Side-chain substitutions in a minibinder against an ABM domain-containing protein

The target was an ABM domain-containing protein: MTADSRPVNVPSPAVTFINIFEISAEHLDAFIAQWEQRAALMSTKSGFIDSRLHRARSTETRFQLVNVSHWESREAWEAATADPEFGRRTRAAQDGPQTQITSSPGLYDVAVEFPAAAAEPEAAHGNQELQGQ

The starting binder was an 88-residue minibinder: SSLAEIAARDYVQLEALKFELFERLDRAAAEVMAGRATEEDYEKVYVAAMAEFRHRAADSPVSSADQLKLGEQLYDHYEERLARIRAR

Co-folded model of the target and the binder:
Amino acid sequence: MTADSRPVNVPSPAVTFINIFEISAEHLDAFIAQWEQRAALMSTKSGFIDSRLHRARSTETRFQLVNVSHWESREAWEAATADPEFGRRTRAAQDGPQTQITSSPGLYDVAVEFPAAAAEPEAAHGNQELQGQ
Amino acid sequence: SSLAEIAARDYVQLEALKFELFERLDRAAAEVMAGRATEEDYEKVYVAAMAEFRHRAADSPVSSADQLKLGEQLYDHYEERLARIRAR
Repeated sequence: MTADSRPVNVPSPAVTFINIFEISAEHLDAFIAQWEQRAALMSTKSGFIDSRLHRARSTETRFQLVNVSHWESREAWEAATADPEFGRRTRAAQDGPQTQITSSPGLYDVAVEFPAAAAEPEAAHGNQELQGQ
Repeated sequence: SSLAEIAARDYVQLEALKFELFERLDRAAAEVMAGRATEEDYEKVYVAAMAEFRHRAADSPVSSADQLKLGEQLYDHYEERLARIRAR
């Protein structure tokens, strides 16, 4: 397949995967440990970029854990999560005596990006830094 | 059609896909039981089937909870057949 006169076989753009968890505070540490095992597997997959699991600062926050991860394409995420070992680790996390965890996963695109304004040294500060060379 | 009616129709379509994928797994498992294929061949069929399911589900209006449930059923079906293969 080429890009000239036929549809190109190009993967979808990069995607963000987000999963949001309701979980009681007494089960957080065990869940984080189990989640880490699944993330370690995902981190070995083609197209994985990074993943962060965020823990709420307050026990009063309804959603105690939020995972944000980035993949080079939707197809990479689909292939990675199709690994039966990922299925096994996910199922094993559910087999514990405490299964009252609600997850809300989804794939996202960036709708708006708003980076910090570029830091521009003031002329005086820039001149001072140059003289310090 | 309402968005609820569309989501219900798409759920039926995802469930139908799941059952087609069950049949694909069953045929692959039968080949292993007959000695014409390996467990690795069976695993490759599962990987392709699950990737196909997730691809179709990702654009679907079906809820994330229902998508997860259907995907778990596909995984459980794979594991049940794998257990039978290993017990033979």

All structures and outcomes described here are a model's predictions, plausible but untested by experiment.

The first variant, E72L in the binder's third helix, was a far better predicted binder. Glu72 had hydrogen-bonded to the target's Gln94, whereas leucine lay against Thr90, Arg91 and Gln94. These helical residues have polar ends, but their carbon atoms probably offered a good surface for a nonpolar side chain. Leu72 entered the parent sequence, the running best on which each new variant was built.

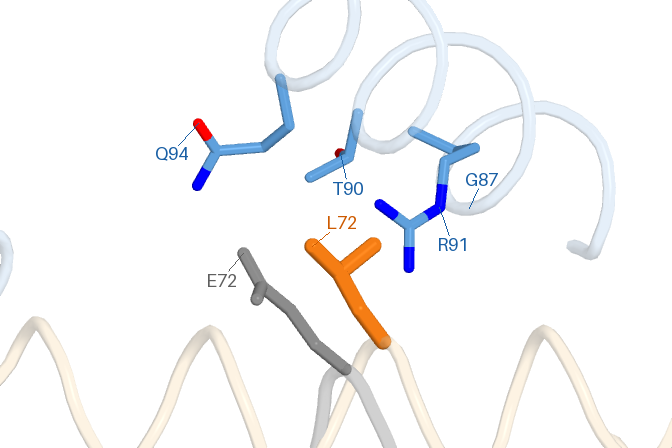
E72L beside target Thr90, Arg91 and Gln94, with the old side chain in gray, the new one in orange and target residues in blue. Dashes in these pictures mark polar contacts in a single prediction; the text goes by what most predictions agree on, which may be fewer bonds.

D76W, one turn along the same helix, ranked far lower. Asp76 had formed a salt bridge with the target's Arg91, and with tryptophan there the model could not place the binder reliably. The bulky ring may have been hard to accommodate.

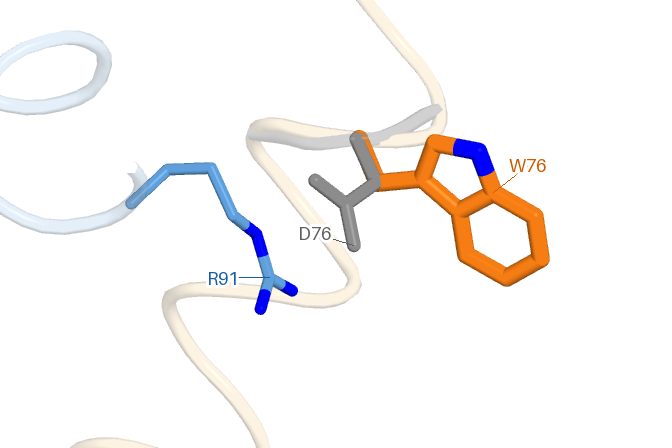
D76W laid onto the parent's pose, near target Arg91.

In the binder's second helix, V47L was strongly disfavored by the calculation. Valine had only grazed target Ala82 and Pro84, while the longer leucine rested against Pro84. Crowding is possible, but the contacts alone did not explain so large a drop.

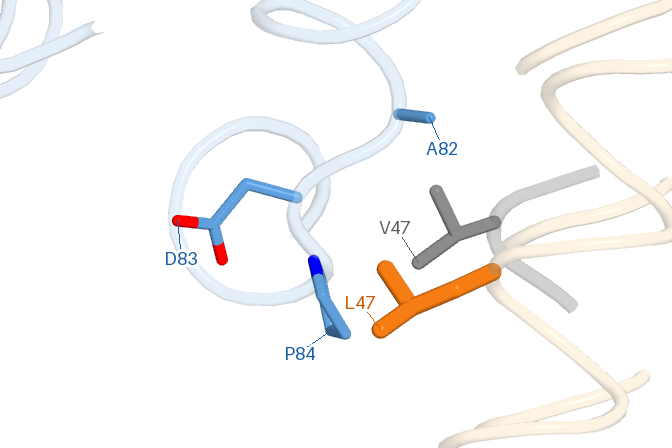
V47L beside target Ala82, Asp83 and Pro84.

Y75D, in the third helix, was predicted to bind much worse. The tyrosine had covered target Pro84, Gly87, Arg88 and Arg91, and the variant had no dependable docked position. Trading a broad ring for a short, charged group may have cost more contact than this parent sequence could spare.

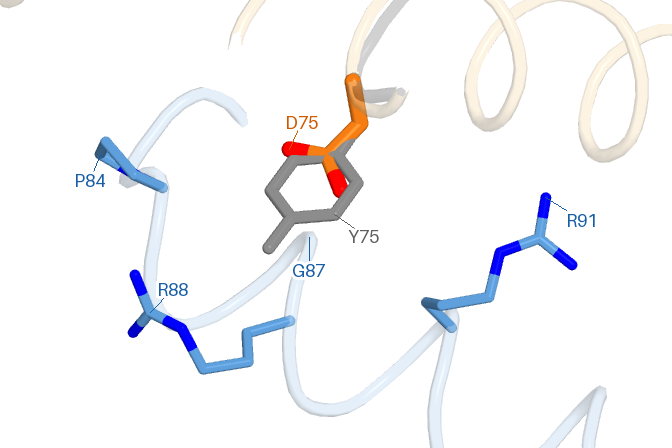
Y75D laid onto the parent's pose, near target Pro84, Gly87, Arg88 and Arg91.

R54E, in the second helix, gave a far poorer predicted binder. Arg54 had lain along target Trp77, Glu78 and Thr81, hydrogen-bonding to the side chain and backbone of Thr81. With glutamate, the arrangement of the complex became uncertain, perhaps because its negative charge was unwelcome near Glu78.

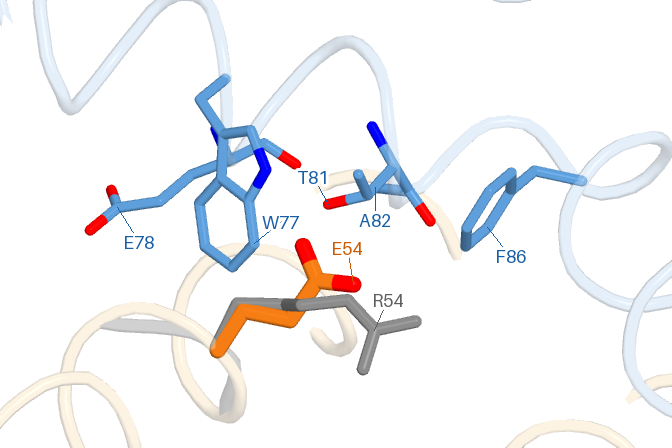
R54E laid onto the parent's pose, near target Trp77, Glu78 and Thr81.

A51K, a turn earlier in that helix, ranked higher. Alanine had scarcely reached target Glu78 and Ala82, whereas lysine settled against Ala79. Its longer reach probably helped, and its charge may have suited the nearby Glu78. The substitution was carried forward.

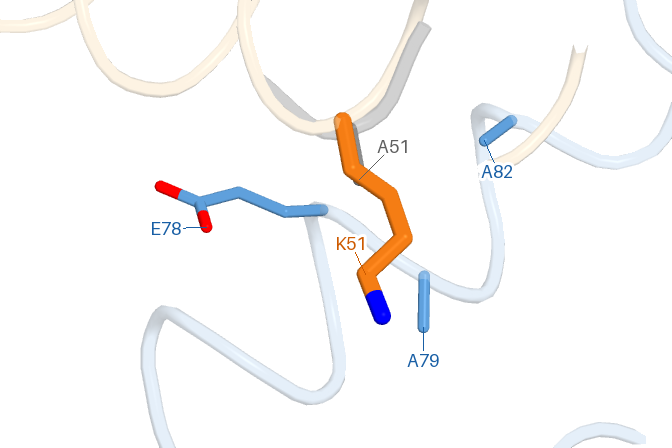
A51K beside target Glu78, Ala79 and Ala82.

The calculation favored A58M, also in the second helix. Alanine had made only glancing contact with target Arg74 and Leu107. Methionine reached Trp77 on a target helix and Gly106 and Leu107 on a strand, a surface suited to a flexible, nonpolar chain. This apparently outweighed the loss of hydrogen bonds from binder His55 to target Arg74 and from binder Ser64 to the backbone of target Pro105. Met58 joined the parent sequence.

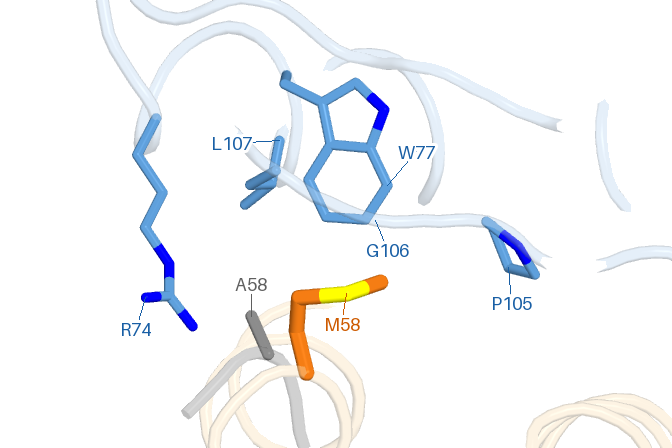
A58M beside target Trp77, Gly106 and Leu107.

R54Y and Y75L, made together, left the ranking about the same and were not kept. Tyr54 still leaned on target Trp77 and Thr81, without arginine's hydrogen bonds, while Leu75 touched Gly87 but gave up Arg88 and Arg91. Elsewhere, binder Lys51 gained contact with target Glu78, and binder Leu72 lost target Thr90. Neither original side chain seemed essential here, although the pairing could have hidden opposing effects.

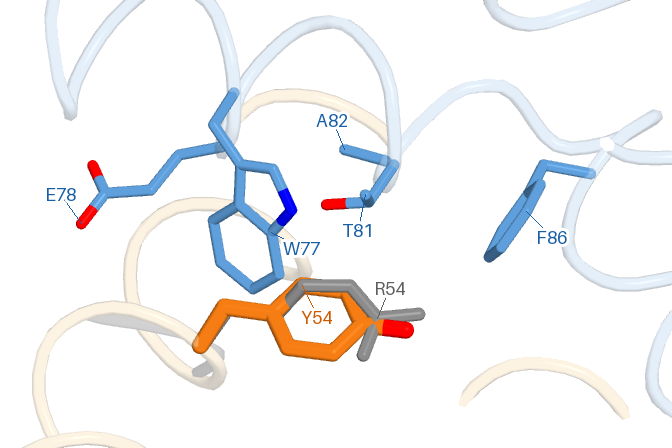
R54Y beside target Trp77, Glu78 and Thr81.

With Y46R, in the second helix, the design ranked far lower. Tyr46 had rested on Pro84 in a target loop, and the model found no convincing placement for the variant. Aromatic rings fit well against proline, and a flexible, charged arginine was probably a poor replacement.

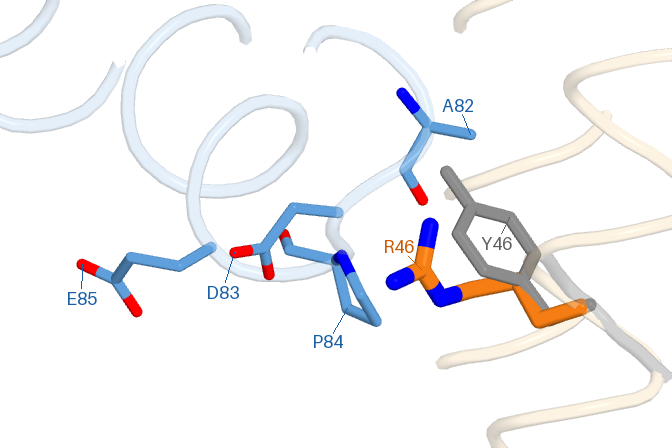
Y46R laid onto the parent's pose, near target Asp83, Pro84 and Glu85.

The variant combining S64G and A65N, early in the third helix, was predicted to bind better. Gly64, like the serine before it, only brushed the target strand around Ser103 and Pro105. Ala65 had made no lasting contact, but asparagine hydrogen-bonded to the backbone of target Ile101 and Ser103 and to the Ser103 side chain. Binder Lys51, His55 and Met58 also gained contact with target Glu78, Arg74 and Pro105, respectively. An amide pairs well with exposed backbone, which may explain the gain, but neither substitution was tested alone. Both were kept.

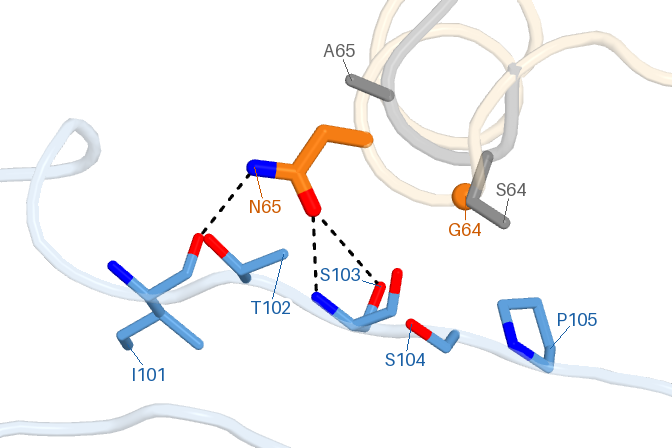
S64G and A65N beside target Ile101, Ser103 and Pro105.

Y75V was neither favored nor disfavored. Valine kept contact with target Gly87 but fell short of Pro84, Arg88 and Arg91. The ring's wider coverage appeared dispensable in this background, though the parent sequence retained Tyr75.

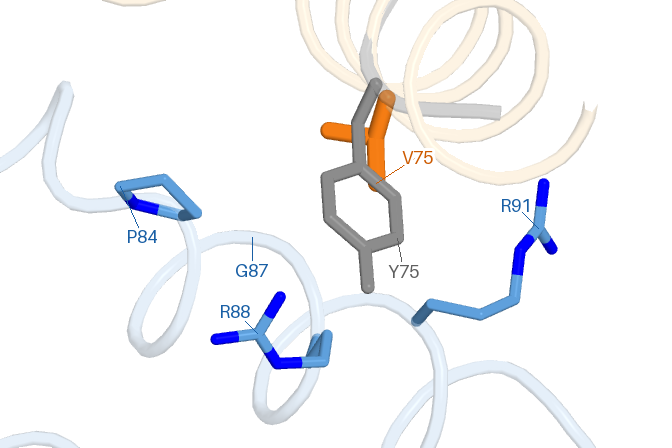
Y75V beside target Pro84, Gly87, Arg88 and Arg91.

K51I with L72Q gave a comparable predicted binder and was not adopted. Ile51 held on to target Glu78 and Ala79 and added Ala82. Gln72 stayed against target Thr90 and Gln94 but lost Arg91, and binder Leu68 parted from Gln94. A gain at one site may have offset a loss at the other, or both may have mattered little.

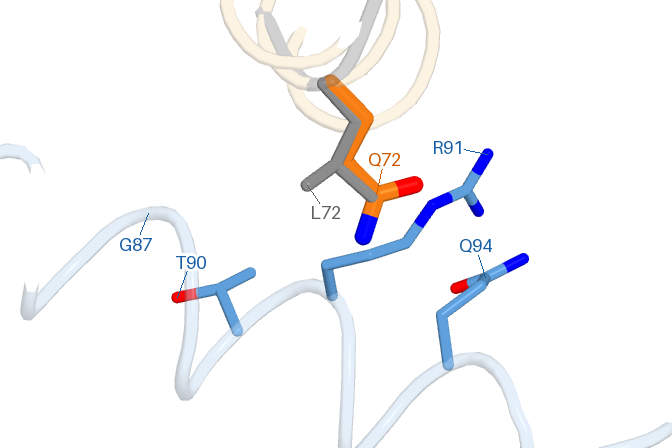
L72Q beside target Thr90, Arg91 and Gln94.

K51H ranked about level with the parent sequence. Histidine touched and hydrogen-bonded to target Glu78 but left Ala79, while binder His55 stopped resting against target Arg74. Reaching this helix seemed to matter more than carrying a full positive charge. Lys51 stayed.

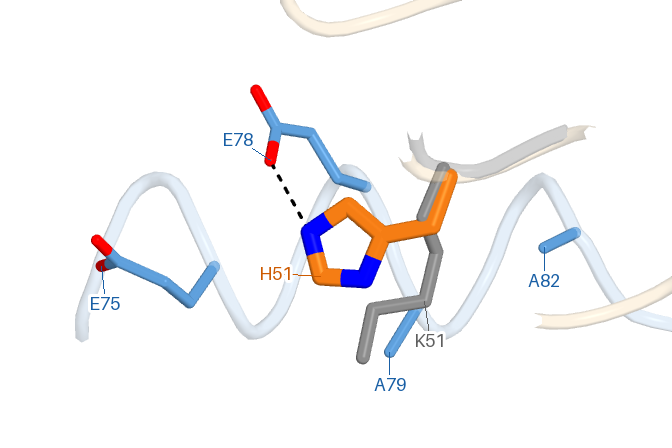
K51H beside target Glu78, Ala79 and Ala82.

Pairing E43F in the second helix with G64N in the third gave what was expected to be a weaker binder. Phe43 met target Pro84, as glutamate had. Asn64 hydrogen-bonded to target Ser103 and lay against Pro105, but binder Asn65 lost its bonds to the backbone of Ile101 and Ser103, and binder His55 lost its packing with target Arg74. The adjacent asparagines may have competed for the strand, although a cost from Phe43 could not be excluded.

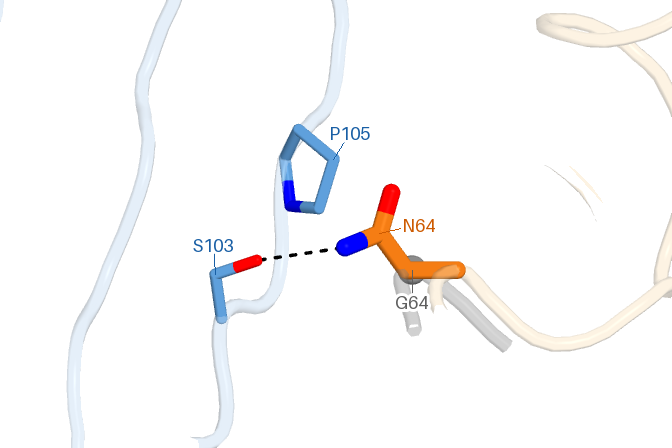
G64N beside target Ser103 and Pro105.

R54I made little difference to predicted binding and was not carried forward. Isoleucine preserved the contacts with target Trp77 and Thr81 without the hydrogen bonds, suggesting that covering this patch was the position's main job.

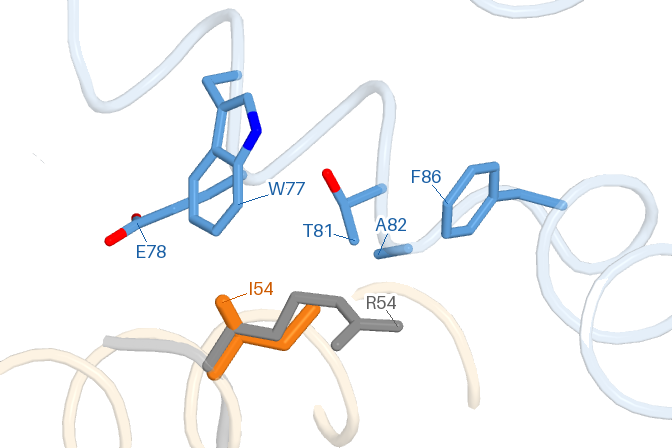
R54I beside target Trp77, Glu78 and Thr81.

Y75D, now made on the updated parent sequence, ranked about the same. Aspartate touched target Gly87 and formed a salt bridge with Arg91, while binder Leu68 lost contact with target Gln94. The same substitution had been very costly earlier, so the intervening changes at binder positions 51, 58, 64 and 65 had probably made the interface less dependent on the ring. Tyr75 remained.

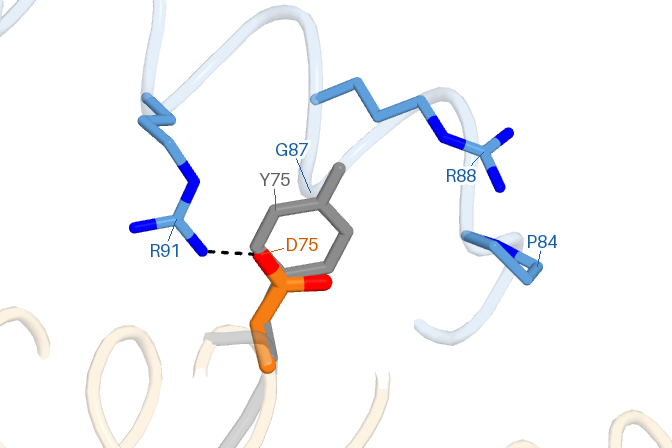
Y75D beside target Pro84, Gly87, Arg88 and Arg91.

D76R was predicted to bind about as well as the parent sequence and was not kept. Arginine lay against target Arg91 in place of the old salt bridge, and binder Leu68 again lost target Gln94. Binder Glu79 formed its own salt bridge with Arg91, which may have compensated for the charge reversal.

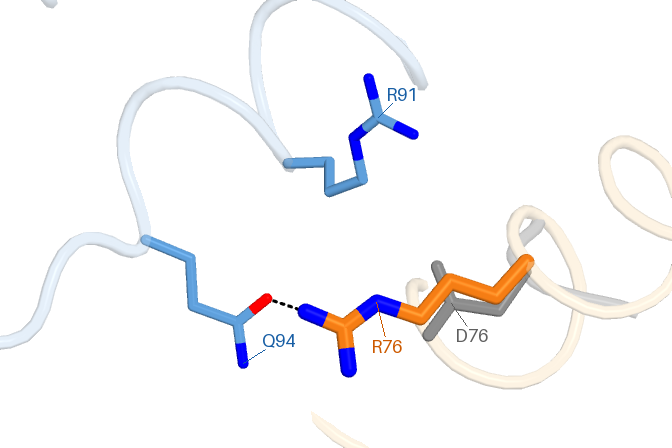
D76R beside target Arg91 and Gln94.

The best design overall carried A51K, A58M, S64G, A65N and E72L. It ranked far higher than the start, and its interface was modelled with confidence.

Its sequence was: SSLAEIAARDYVQLEALKFELFERLDRAAAEVMAGRATEEDYEKVYVAAMKEFRHRAMDSPVSGNDQLKLGLQLYDHYEERLARIRAR

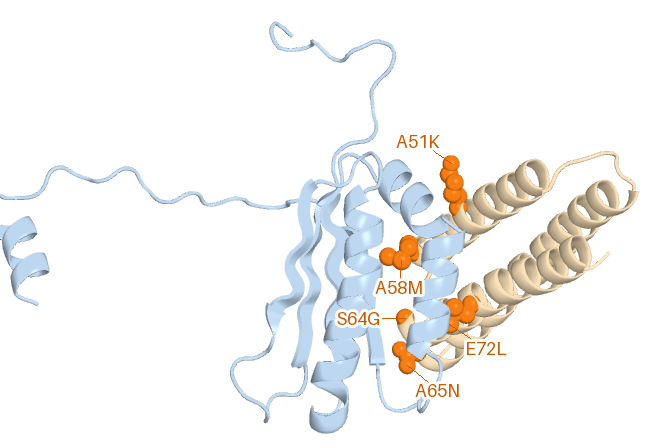
The final complex, with the target in pale blue, the binder in pale orange and side chains that differ from the start as orange spheres.

The predictions favored a binder that covered the target's helical surface and reached the neighboring strand. The clearest single gains came from nonpolar side chains, with binder Leu72 against target Thr90, Arg91 and Gln94, and binder Met58 finally nestled among target Phe17, Trp77 and Pro105 to Leu107. Binder position 51 did best with a side chain long enough to reach target Glu78 or Ala79, such as lysine or histidine. At the strand, the favored binder pair was a small Gly64 beside an Asn65 bonded to the target backbone.

The calculation also favored keeping binder Tyr46 on target Pro84, and a substantial side chain at position 54 over target Trp77 and Thr81, where arginine and isoleucine served about equally. Position 76 accepted either charge, and position 75 tolerated smaller residues in the later backgrounds. The binder changes to avoid, by these predictions, were arginine at 46, leucine at 47, glutamate at 54, tryptophan at 76, Phe43 combined with Asn64, and aspartate at 75 without added support elsewhere in the interface.